# Reading an antibody interface on Fold protein

How does an antibody grip a surface where acidic and basic side chains lie among threonines, small nonpolar groups and exposed backbone? Burying a polar group costs it its water, so the binder must offer a partner in return while still fitting closely. That is the problem this site on Fold protein poses for an antibody Fv.

Target sequence, possibly one domain of the protein: MLTEYACTRRELSCIIGNLFTEIEPPCERCGAADVLTISGTTYTGARAVLTVTEHGFTFDGDPAEVARIRERRCLK

Starting Fv: VH: QITLKESGPTLVKPTQTLTLTCTVSGFSVSKNLIHWIRQPPGKALEWLGVINRDGDAYYNAAFMSRLTITKDNSKNQVVLTMNNMDPVDTATYYCARFKYWKGKKDYWGQGTLVTVSS VL: DIQMTQSPSSLSASVGDRVTITCKASQDINKWVAWYQQKPGKAPKLLIYDASKRQTGVPDRFSGSGYGTDFTFTISSLQPEDIATYFCQQNNSLPLTFGQGTKLEIK

A model of the two together, with the target as the first chain:
């Protein structure tokens, strides 16, 4: 499921830092746009892709993963 | 060389508590997620739960009331505890580390059959 | 919980045949499907991840496709060593859930 989020850069940094346990290496053939995309395994073991956007990010995965991080680790 | 190995009793009586230990070599449980999965004979795999790097465990709701997953980073071991065993819990129990991208592979233990009977 | 409904439950085919197995998810799971091979007495082995990507070392005859709720696993030319049970698995959300499996036999 693809979900869009608006957030500050501070919140984004916190979410990225807590969301992924393991990140797939960047695509070696892809251009600079793929450096804004993070693919990997989350803190619960589910698969997900996060893409940084101008005003936040998009998340292709289970939205509950993001909700728990926002509630527990980022933003009171 | 990466290995995971399940150890514990192979026969458990109804109502007793099952304790299984996953002993890991070749990577650190302190830096990786370890899953527990079981397979009743002739049936589908059932995901039981996972323990993450921080020691937080997440469980399948169907088992959550009687299931505990813990780990000991110094021994590189993960422990599954399941209370109030019933004959329907007879299954092969696996621990695993999942990887899902190019150049990586998943690792499963060999599995241990646990039979629950009087 | 997301149910994975797999069909057929068993399948008999000849060496060289094209084999197709399907899974249907109870809700949209994007591309977050894996396919496993399991031989008797062994742990499952990952063949396909992210619906269509082959794991390292997996022969080209194995492929997968799909998006959303409908997923297909194909063996383009069945070999004798492909006798096994095959499972789909969703890894979009917890709990991780598996299809009931397809037992594949050679005629």
């Amino acid at each position: 499921m693809l979900t869009e989020y608006a957030c500050t850069r501070r919140e984004l940094s916190c979410i990225i830092g807590n969301l992924f346990t393991e990140i797939e290496p960047p695509c070696e053939r892809c251009g600079a746009a793929d450096v804004l995309t993070i693919s990997g395994t989350t803190y619960t073991g589910a698969r997900a892709v996060l893409t940084v956007t101008e005003h936040g990010f998009t998340f292709d995965g289970d939205p509950a993963e993001v909700a728990r991080i926002r509630e527990r680790r980022c933003l009171k | 060389q990466i290995t995971l190995k399940e150890s514990g009793p192979t026969l458990v009586k109804p109502t007793q508590t099952l304790t299984l230990t996953c002993t890991v070599s070749g990577f650190s449980v302190s830096k990786n997620l370890i899953h527990w999965i079981r397979q009743p004979p002739g049936k589908a795999l059932e995901w039981l739960g996972v323990i993450n790097r921080d020691g937080d465990a997440y469980y399948n709701a169907a088992f959550m009331s009687r299931l505990t997953i813990t780990k000991d980073n110094s021994k590189n071991q993960v422990v599954l505890t399941m209370n109030n065993m019933d004959p329907v819990d007879t299954a092969t129990y696996y621990c695993a580390r999942f990887k899902y991208w190019k150049g990586k592979k998943d690792y499963w233990g060999q599995g241990t059959l646990v039979t629950v009977s009087s | 919980d997301i149910q994975m409904t797999q069909s057929p439950s068993s399948l008999s085919a000849s060496v060289g045949d094209r084999v197709t197995i399907t899974c249907k998810a109870s809700q949209d799971i994007n591309k977050w499907v894996a396919w496993y091979q399991q031989k008797p007495g062994k742990a499952p082995k990952l063949l396909i991840y992210d619906a269509s990507k082959r794991q390292t070392g997996v022969p080209d005859r194995f492929s997968g496709s799909g998006y959303g709720t409908d997923f297909t696993f194909t063996i383009s030319s069945l070999q004798p060593e492909d006798i096994a049970t095959y499972f789909c698995q969703q890894n979009n959300s917890l709990p991780l859930t598996f299809g009931q499996g397809t037992k594949l036999e050679i005629k």

Every structure here, and every verdict on whether binding rises, falls or holds, comes from computation rather than measurement. Binder residues are marked HC (heavy chain) or LC (light chain), and unmarked residues are the target's. Numbering runs sequentially along each chain. Each variant is made from, and compared with, the best design so far, called the parent.

## HC Tyr100 to Val

In CDR-H3, HC Tyr100 lies against target Arg47 and hydrogen-bonds to it through the backbone. Can valine do the same job?

Result: Predicted binding is weaker, and the parent stays. The variant has no reliably modelled pose, but valine is probably too short to cover arginine as a ring does.

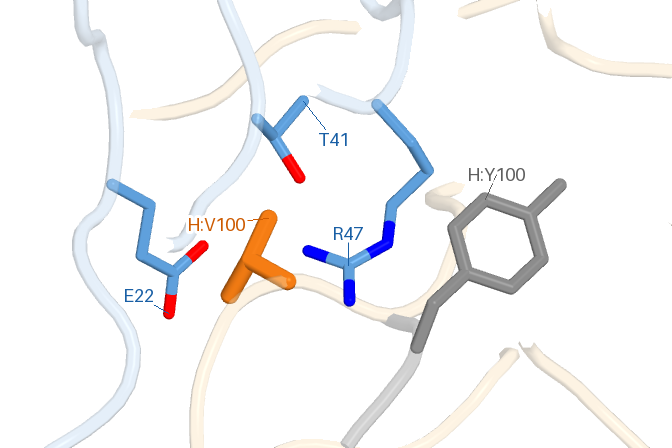
HC Tyr100 to Val, overlaid on the parent's pose near Glu22, Thr41 and Arg47, with the old side chain gray, the new orange and target residues blue. Each close-up shows one of several predicted models, with close polar atoms joined by dashes; the text counts only contacts that most of the models share.

## HC Arg53 to Asn and HC Tyr58 to Gln

In CDR-H2, HC Arg53 touches Thr21, while HC Tyr58 rests on Tyr43 and Thr44. What happens when both become amides?

Result: Computed binding goes down, so neither edit is kept. The new contacts are uncertain. Smaller polar side chains may sacrifice packing at either position.

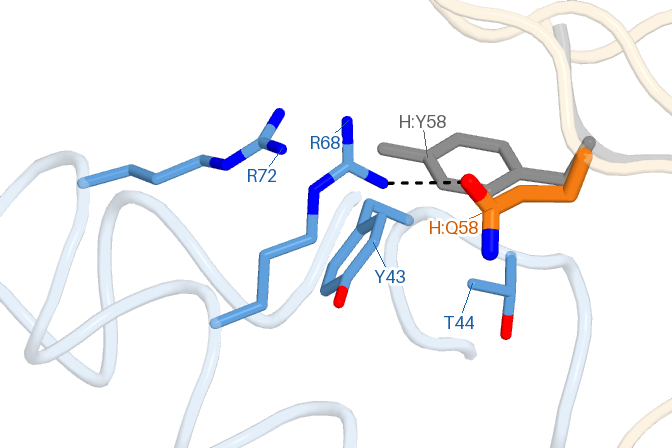
HC Tyr58 to Gln, with Tyr43, Thr44, Arg68 and Arg72.

## HC Tyr58 to Ile

Isoleucine is hydrophobic but has no ring. Can it replace HC Tyr58 against Tyr43 and Thr44?

Result: This variant scores below the parent and is set aside. Its placement is unclear, but hydrophobicity alone seems a poor substitute for a flat aromatic face.

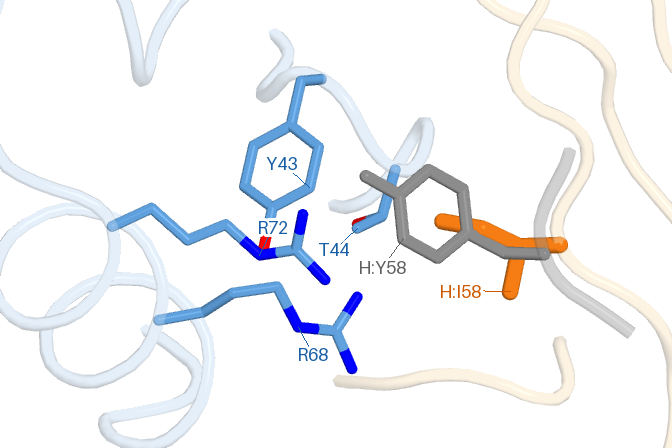
HC Tyr58 to Ile, beside Tyr43 and Thr44.

## HC Tyr58 to Arg and HC Trp101 to Gly

HC Tyr58 covers Tyr43 and Thr44, and HC Trp101 in CDR-H3 lies along Glu22 and Glu24. How do arginine and glycine fare in their places?

Result: The pair is predicted to bind more weakly and is dropped. No dependable structure emerges. Glycine removes a broad surface and may loosen the loop, though its share of the loss is unknown.

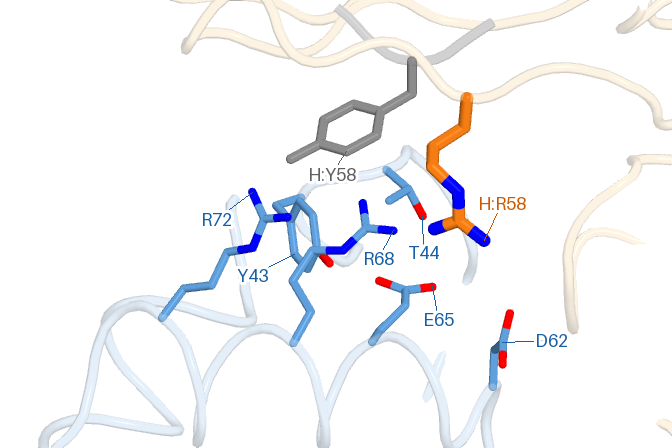
HC Tyr58 to Arg, with Tyr43, Thr44, Glu65 and Arg68.

## LC Asn30 to Leu

LC Asn30 in CDR-L1 touches Asp60 and hydrogen-bonds to it. Does similarly sized leucine suit this spot?

Result: The edit is predicted to be damaging, so asparagine remains. The geometry is unresolved, but leucine's side chain cannot donate a hydrogen bond, which plausibly deprives Asp60 of a partner.

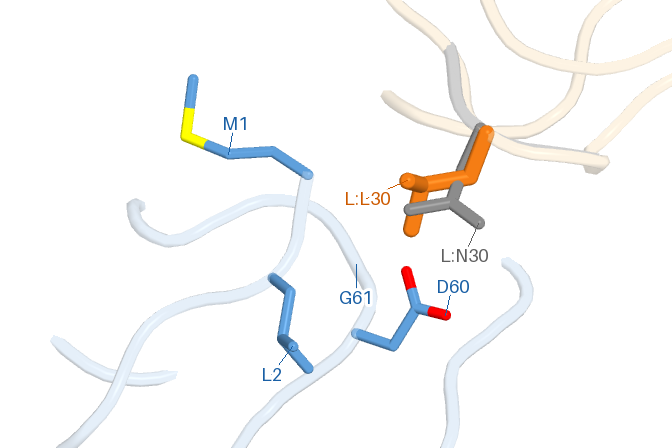
LC Asn30 to Leu, overlaid on the parent's pose near Met1, Asp60 and Gly61.

## HC Asn52 to Asp and LC Trp32 to Tyr

HC Asn52 in CDR-H2 hydrogen-bonds to the Tyr43 backbone, and LC Trp32 in CDR-L1 spans Arg47, Ala48 and Val49. What do close chemical relatives do here?

Result: Predicted binding is weaker, with no trustworthy pose, and the parent stands. Aspartate lacks the amide's hydrogen-bond donor and tyrosine offers less surface than tryptophan. Either could matter.

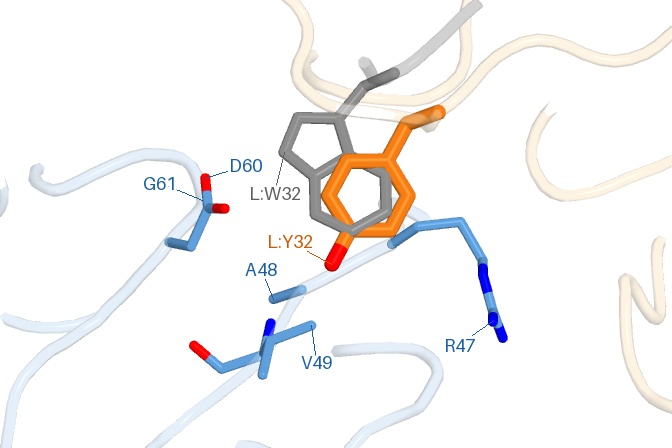
LC Trp32 to Tyr, with Arg47, Ala48, Val49 and Asp60.

## HC Tyr58 to Gly

What if the HC Tyr58 side chain, which meets Tyr43 and Thr44, is removed altogether?

Result: Computed binding goes down and tyrosine stays. Although the complex is poorly defined, this agrees with the isoleucine variant in suggesting that the ring supplies useful packing.

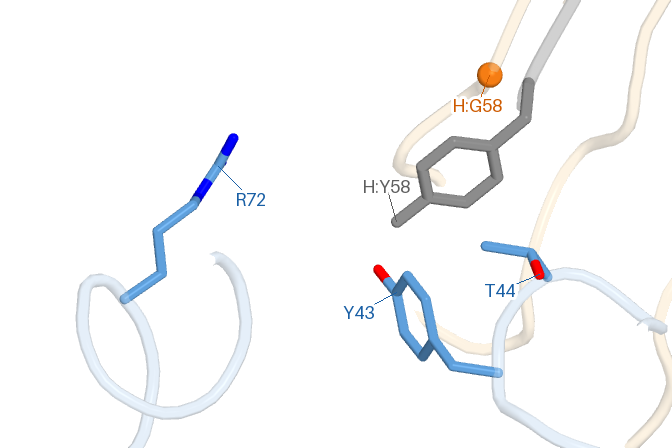
HC Tyr58 to Gly, near Tyr43, Thr44 and Arg72.

## HC Trp101 to Tyr and LC Asp50 to Leu

HC Trp101 contacts Glu22 and Glu24, while LC Asp50 in CDR-L2 forms a salt bridge with Arg47. How does a smaller ring combine with a nonpolar replacement for the acid?

Result: The variant scores below the parent and is discarded. Its contacts cannot be read with confidence. Losing the countercharge to Arg47 is a likely cost, but the ring edit may contribute.

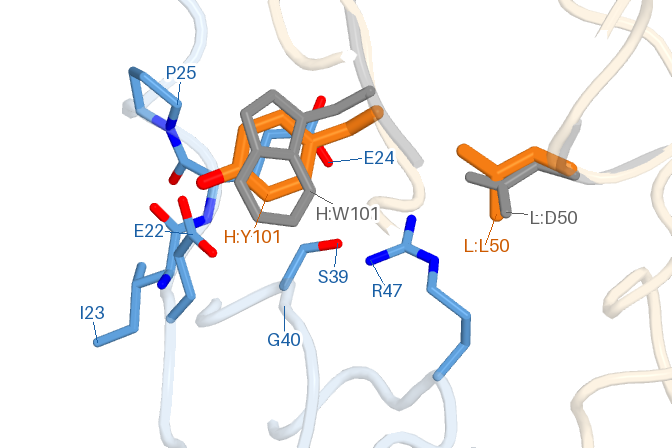
HC Trp101 to Tyr and LC Asp50 to Leu, overlaid on the parent's pose near Glu22, Glu24 and Arg47.

## HC Arg53 to Pro and LC Asn91 to Thr

HC Arg53 touches Thr21. LC Asn91 in CDR-L3 sits against Arg47, their backbones joined by a hydrogen bond. What follows from proline and threonine here?

Result: Predicted binding is far stronger, and this variant becomes the parent. HC Pro53 meets Tyr43, and LC Thr91 preserves the Arg47 contacts. LC Ser93 gains a hydrogen bond to Asp62, while HC Leu33 loses touch with Thr44. Proline and branched threonine may steady their loops, but neither can be credited alone.

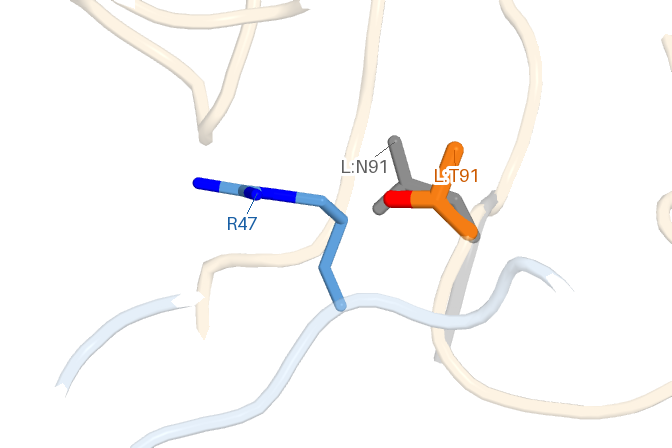
LC Asn91 to Thr, beside Arg47.

## HC Tyr100 to Glu

HC Tyr100 still leans on Arg47. Can an opposite charge take the place of that ring?

Result: Computed binding goes down sharply, leaving no clear pose, and the edit is dropped. Together with valine, this suggests that the position needs broad packing, especially as LC Asp50 already supplies a countercharge.

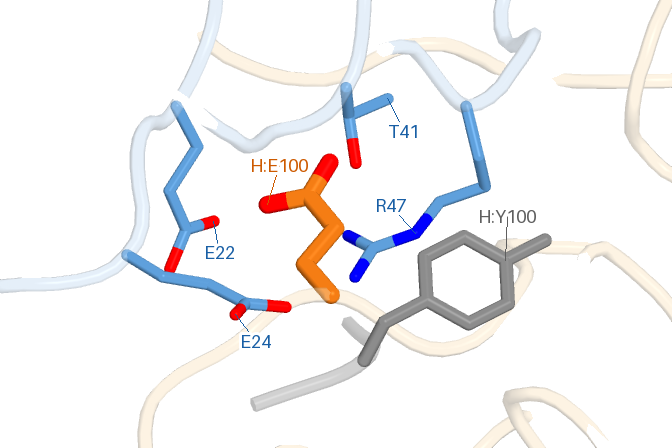
HC Tyr100 to Glu, with Glu22, Glu24, Thr41 and Arg47.

## HC Asp54 to Lys

HC Asp54 in CDR-H2 forms a salt bridge with Arg73. What does reversing its charge do?

Result: The variant is predicted to bind more tightly and is the new parent. HC Lys54 hydrogen-bonds to Asn18 and lies against Tyr43. These contacts apparently outweigh losing the bridge and placing a positive charge near Arg73, perhaps because HC Asp56 still pairs with that arginine.

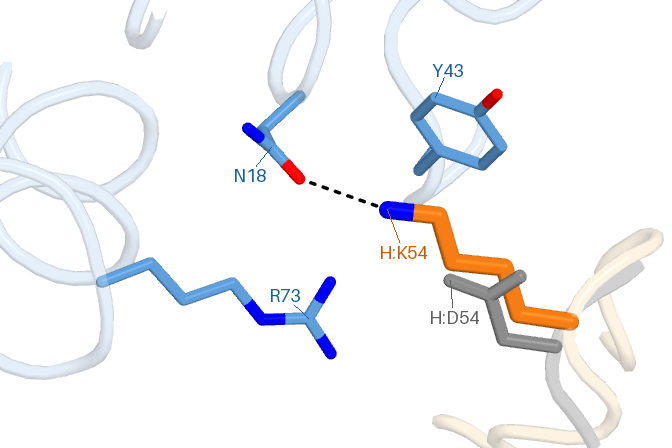
HC Asp54 to Lys, with Asn18, Tyr43 and Arg73.

## LC Asp50 to Trp

LC Asp50 bridges to Arg47 but also sits near the like charge of Glu24. Is a large neutral ring a fair trade?

Result: It scores far below the parent, so aspartate stays. The binding mode is uncertain. As with leucine, the missing salt bridge is a plausible cause, and tryptophan may add crowding.

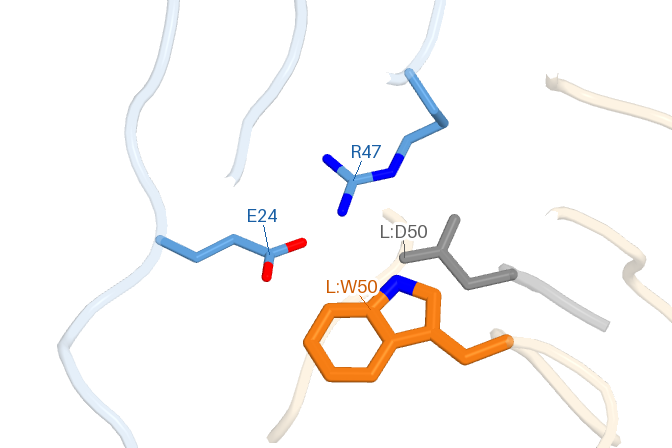
LC Asp50 to Trp, near Glu24 and Arg47.

## HC Asn52 to Trp and LC Ser93 to Lys

HC Asn52 touches Tyr43 and hydrogen-bonds to its backbone. LC Ser93 in CDR-L3 touches and hydrogen-bonds to Asp62. Can tryptophan engage that tyrosine, and lysine that acid?

Result: The combination is predicted to be very damaging and is left behind. Without a credible structure, we can only suspect that close polar contacts leave little room for one or both larger residues.

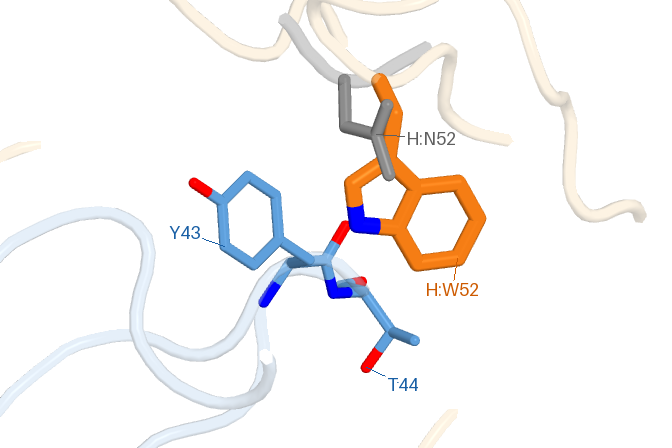
HC Asn52 to Trp, overlaid on the parent's pose near Tyr43 and Thr44.

## HC Leu33 to Tyr

HC Leu33 in CDR-H1 rests against Thr21. How does a larger, aromatic side chain fit?

Result: Predicted binding is much weaker, and leucine is retained. Tyrosine may be too bulky here, although the model is too uncertain to show a clash.

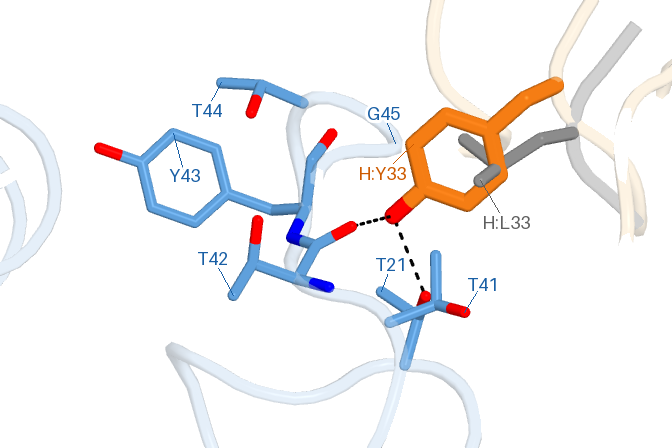
HC Leu33 to Tyr, with Thr21, Tyr43 and Thr44.

## HC Trp101 to Arg and LC Trp32 to Ile

HC Trp101 now covers Glu22 through Pro25. LC Trp32 spans Arg47 through Val49, and also touches and hydrogen-bonds to Asp60. Can arginine and isoleucine stand in?

Result: Computed binding goes down, and both tryptophans stay. HC Arg101 bridges to Glu22 and touches Glu24 and Pro25, but LC Ile32 reaches only Arg47. Elsewhere, hydrogen bonds form from HC Tyr100 to Arg47 and LC Tyr49 to Glu24, and LC Asn92 meets Gly61. HC Pro53 leaves Tyr43, and LC Ser93 loses its bond to Asp62. The gains seem not to repay the lost aromatic coverage.

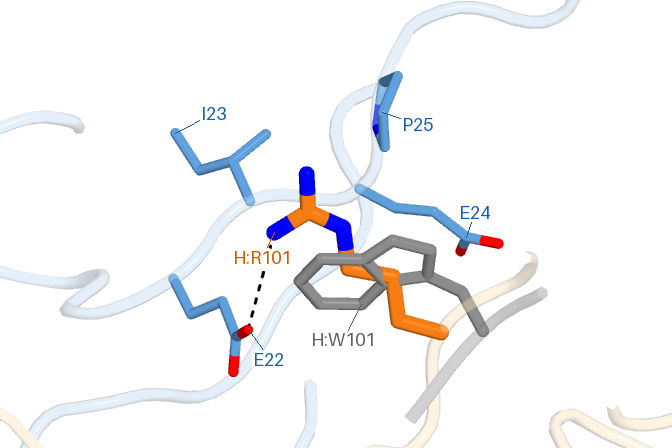
HC Trp101 to Arg, along Glu22, Ile23, Glu24 and Pro25.

## LC Leu94 to Asp

LC Leu94 in CDR-L3 contacts Thr44. What happens when this hydrophobic residue becomes an acid?

Result: The edit is predicted to be advantageous and is carried forward. LC Asp94 still touches Thr44 and adds a salt bridge with Arg68, which probably outweighs repulsion from nearby Glu65. Packing also shifts: HC residues 52 to 54 ease off Tyr43 as HC Tyr58 settles against it, HC Pro53 meets Thr21, and LC Leu96 meets Gly45.

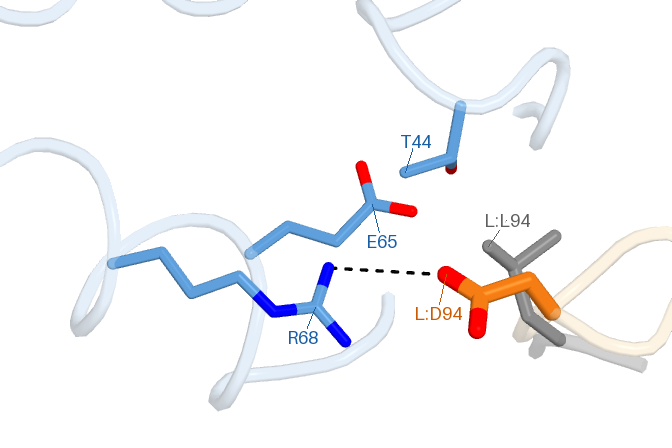
LC Leu94 to Asp, with Thr44, Glu65 and Arg68.

## HC Phe98 to Asn and LC Asp28 to Phe

HC Phe98 in CDR-H3 only grazes Glu22, as LC Asp28 in CDR-L1 does Met1. What comes of removing a ring at one position and adding one at the other?

Result: Predicted binding is about unchanged, so the parent is kept. HC Asn98 remains marginal, while LC Phe28 settles against Met1. These peripheral positions appear tolerant, though opposing effects could cancel.

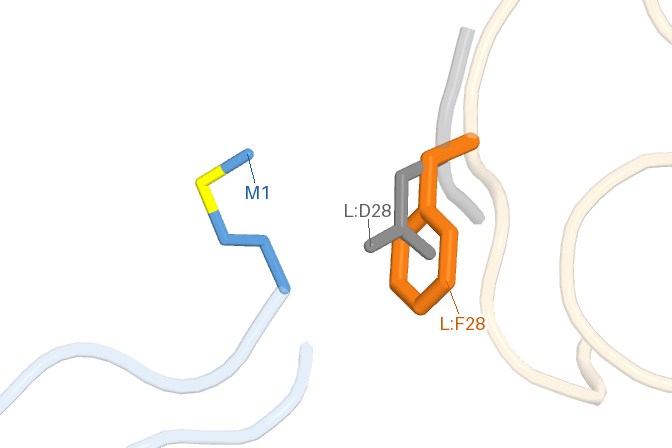
LC Asp28 to Phe, beside Met1.

## HC Tyr58 to Arg and LC Ser93 to Asn

HC Tyr58 lies over Tyr43 and Thr44, and LC Ser93 touches Asp62. How do arginine and asparagine behave in this parent?

Result: The variant scores far below the parent and is not kept. Its arrangement is unresolved. The loss fits the other replacements of HC Tyr58, but asparagine may share responsibility.

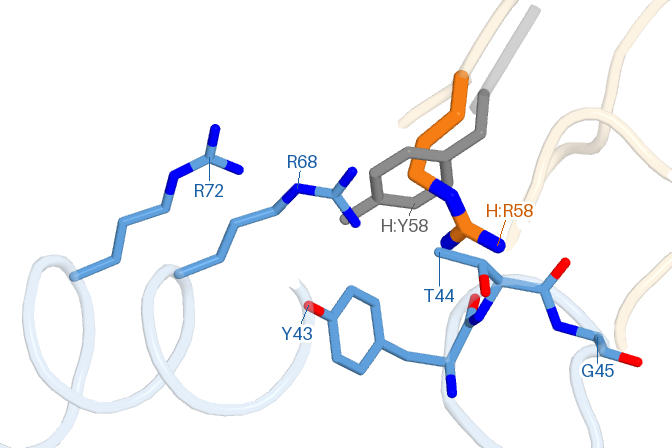
HC Tyr58 to Arg, overlaid on the parent's pose near Tyr43, Thr44, Arg68 and Arg72.

## The resulting design

The best design carries HC Arg53 to Pro, HC Asp54 to Lys, LC Asn91 to Thr and LC Leu94 to Asp. It is predicted to bind far more tightly than the start, with a confidently modelled interface.

Final Fv: VH: QITLKESGPTLVKPTQTLTLTCTVSGFSVSKNLIHWIRQPPGKALEWLGVINPKGDAYYNAAFMSRLTITKDNSKNQVVLTMNNMDPVDTATYYCARFKYWKGKKDYWGQGTLVTVSS VL: DIQMTQSPSSLSASVGDRVTITCKASQDINKWVAWYQQKPGKAPKLLIYDASKRQTGVPDRFSGSGYGTDFTFTISSLQPEDIATYFCQQTNSDPLTFGQGTKLEIK

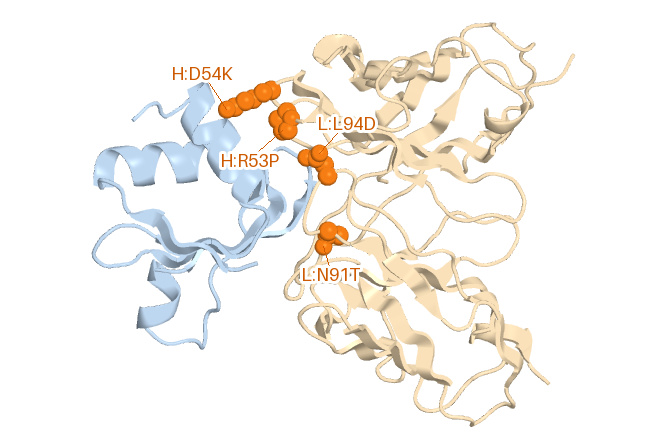
The final complex, with the target pale blue, the binder pale orange and side chains that differ from the start as orange spheres.

## What does this target want from a binder?

The predictions favor broad aromatic packing: HC Tyr58 on Tyr43 and Thr44, and HC Tyr100 on Arg47. Paired edits also point, less directly, to HC Trp101 along Glu22, Glu24 and Pro25, and LC Trp32 across Arg47 to Val49.

Around these rings, they favor well-placed polar partners: acids at LC 50 for Arg47 and LC 94 for Arg68, an amide at LC 30 for Asp60, and lysine at HC 54 for Asn18. Modelled salt bridges from HC Asp56 to Arg73 and HC Lys99 to Glu22 go untested. HC Pro53 and LC Thr91 are favored as a pair.

The predictions argue against stripping the central rings, replacing polar partners with hydrophobic groups, or adding bulk at HC 33 and possibly HC 52 and LC 93. They do accept a nearby like charge when the side chain gains a useful partner in exchange.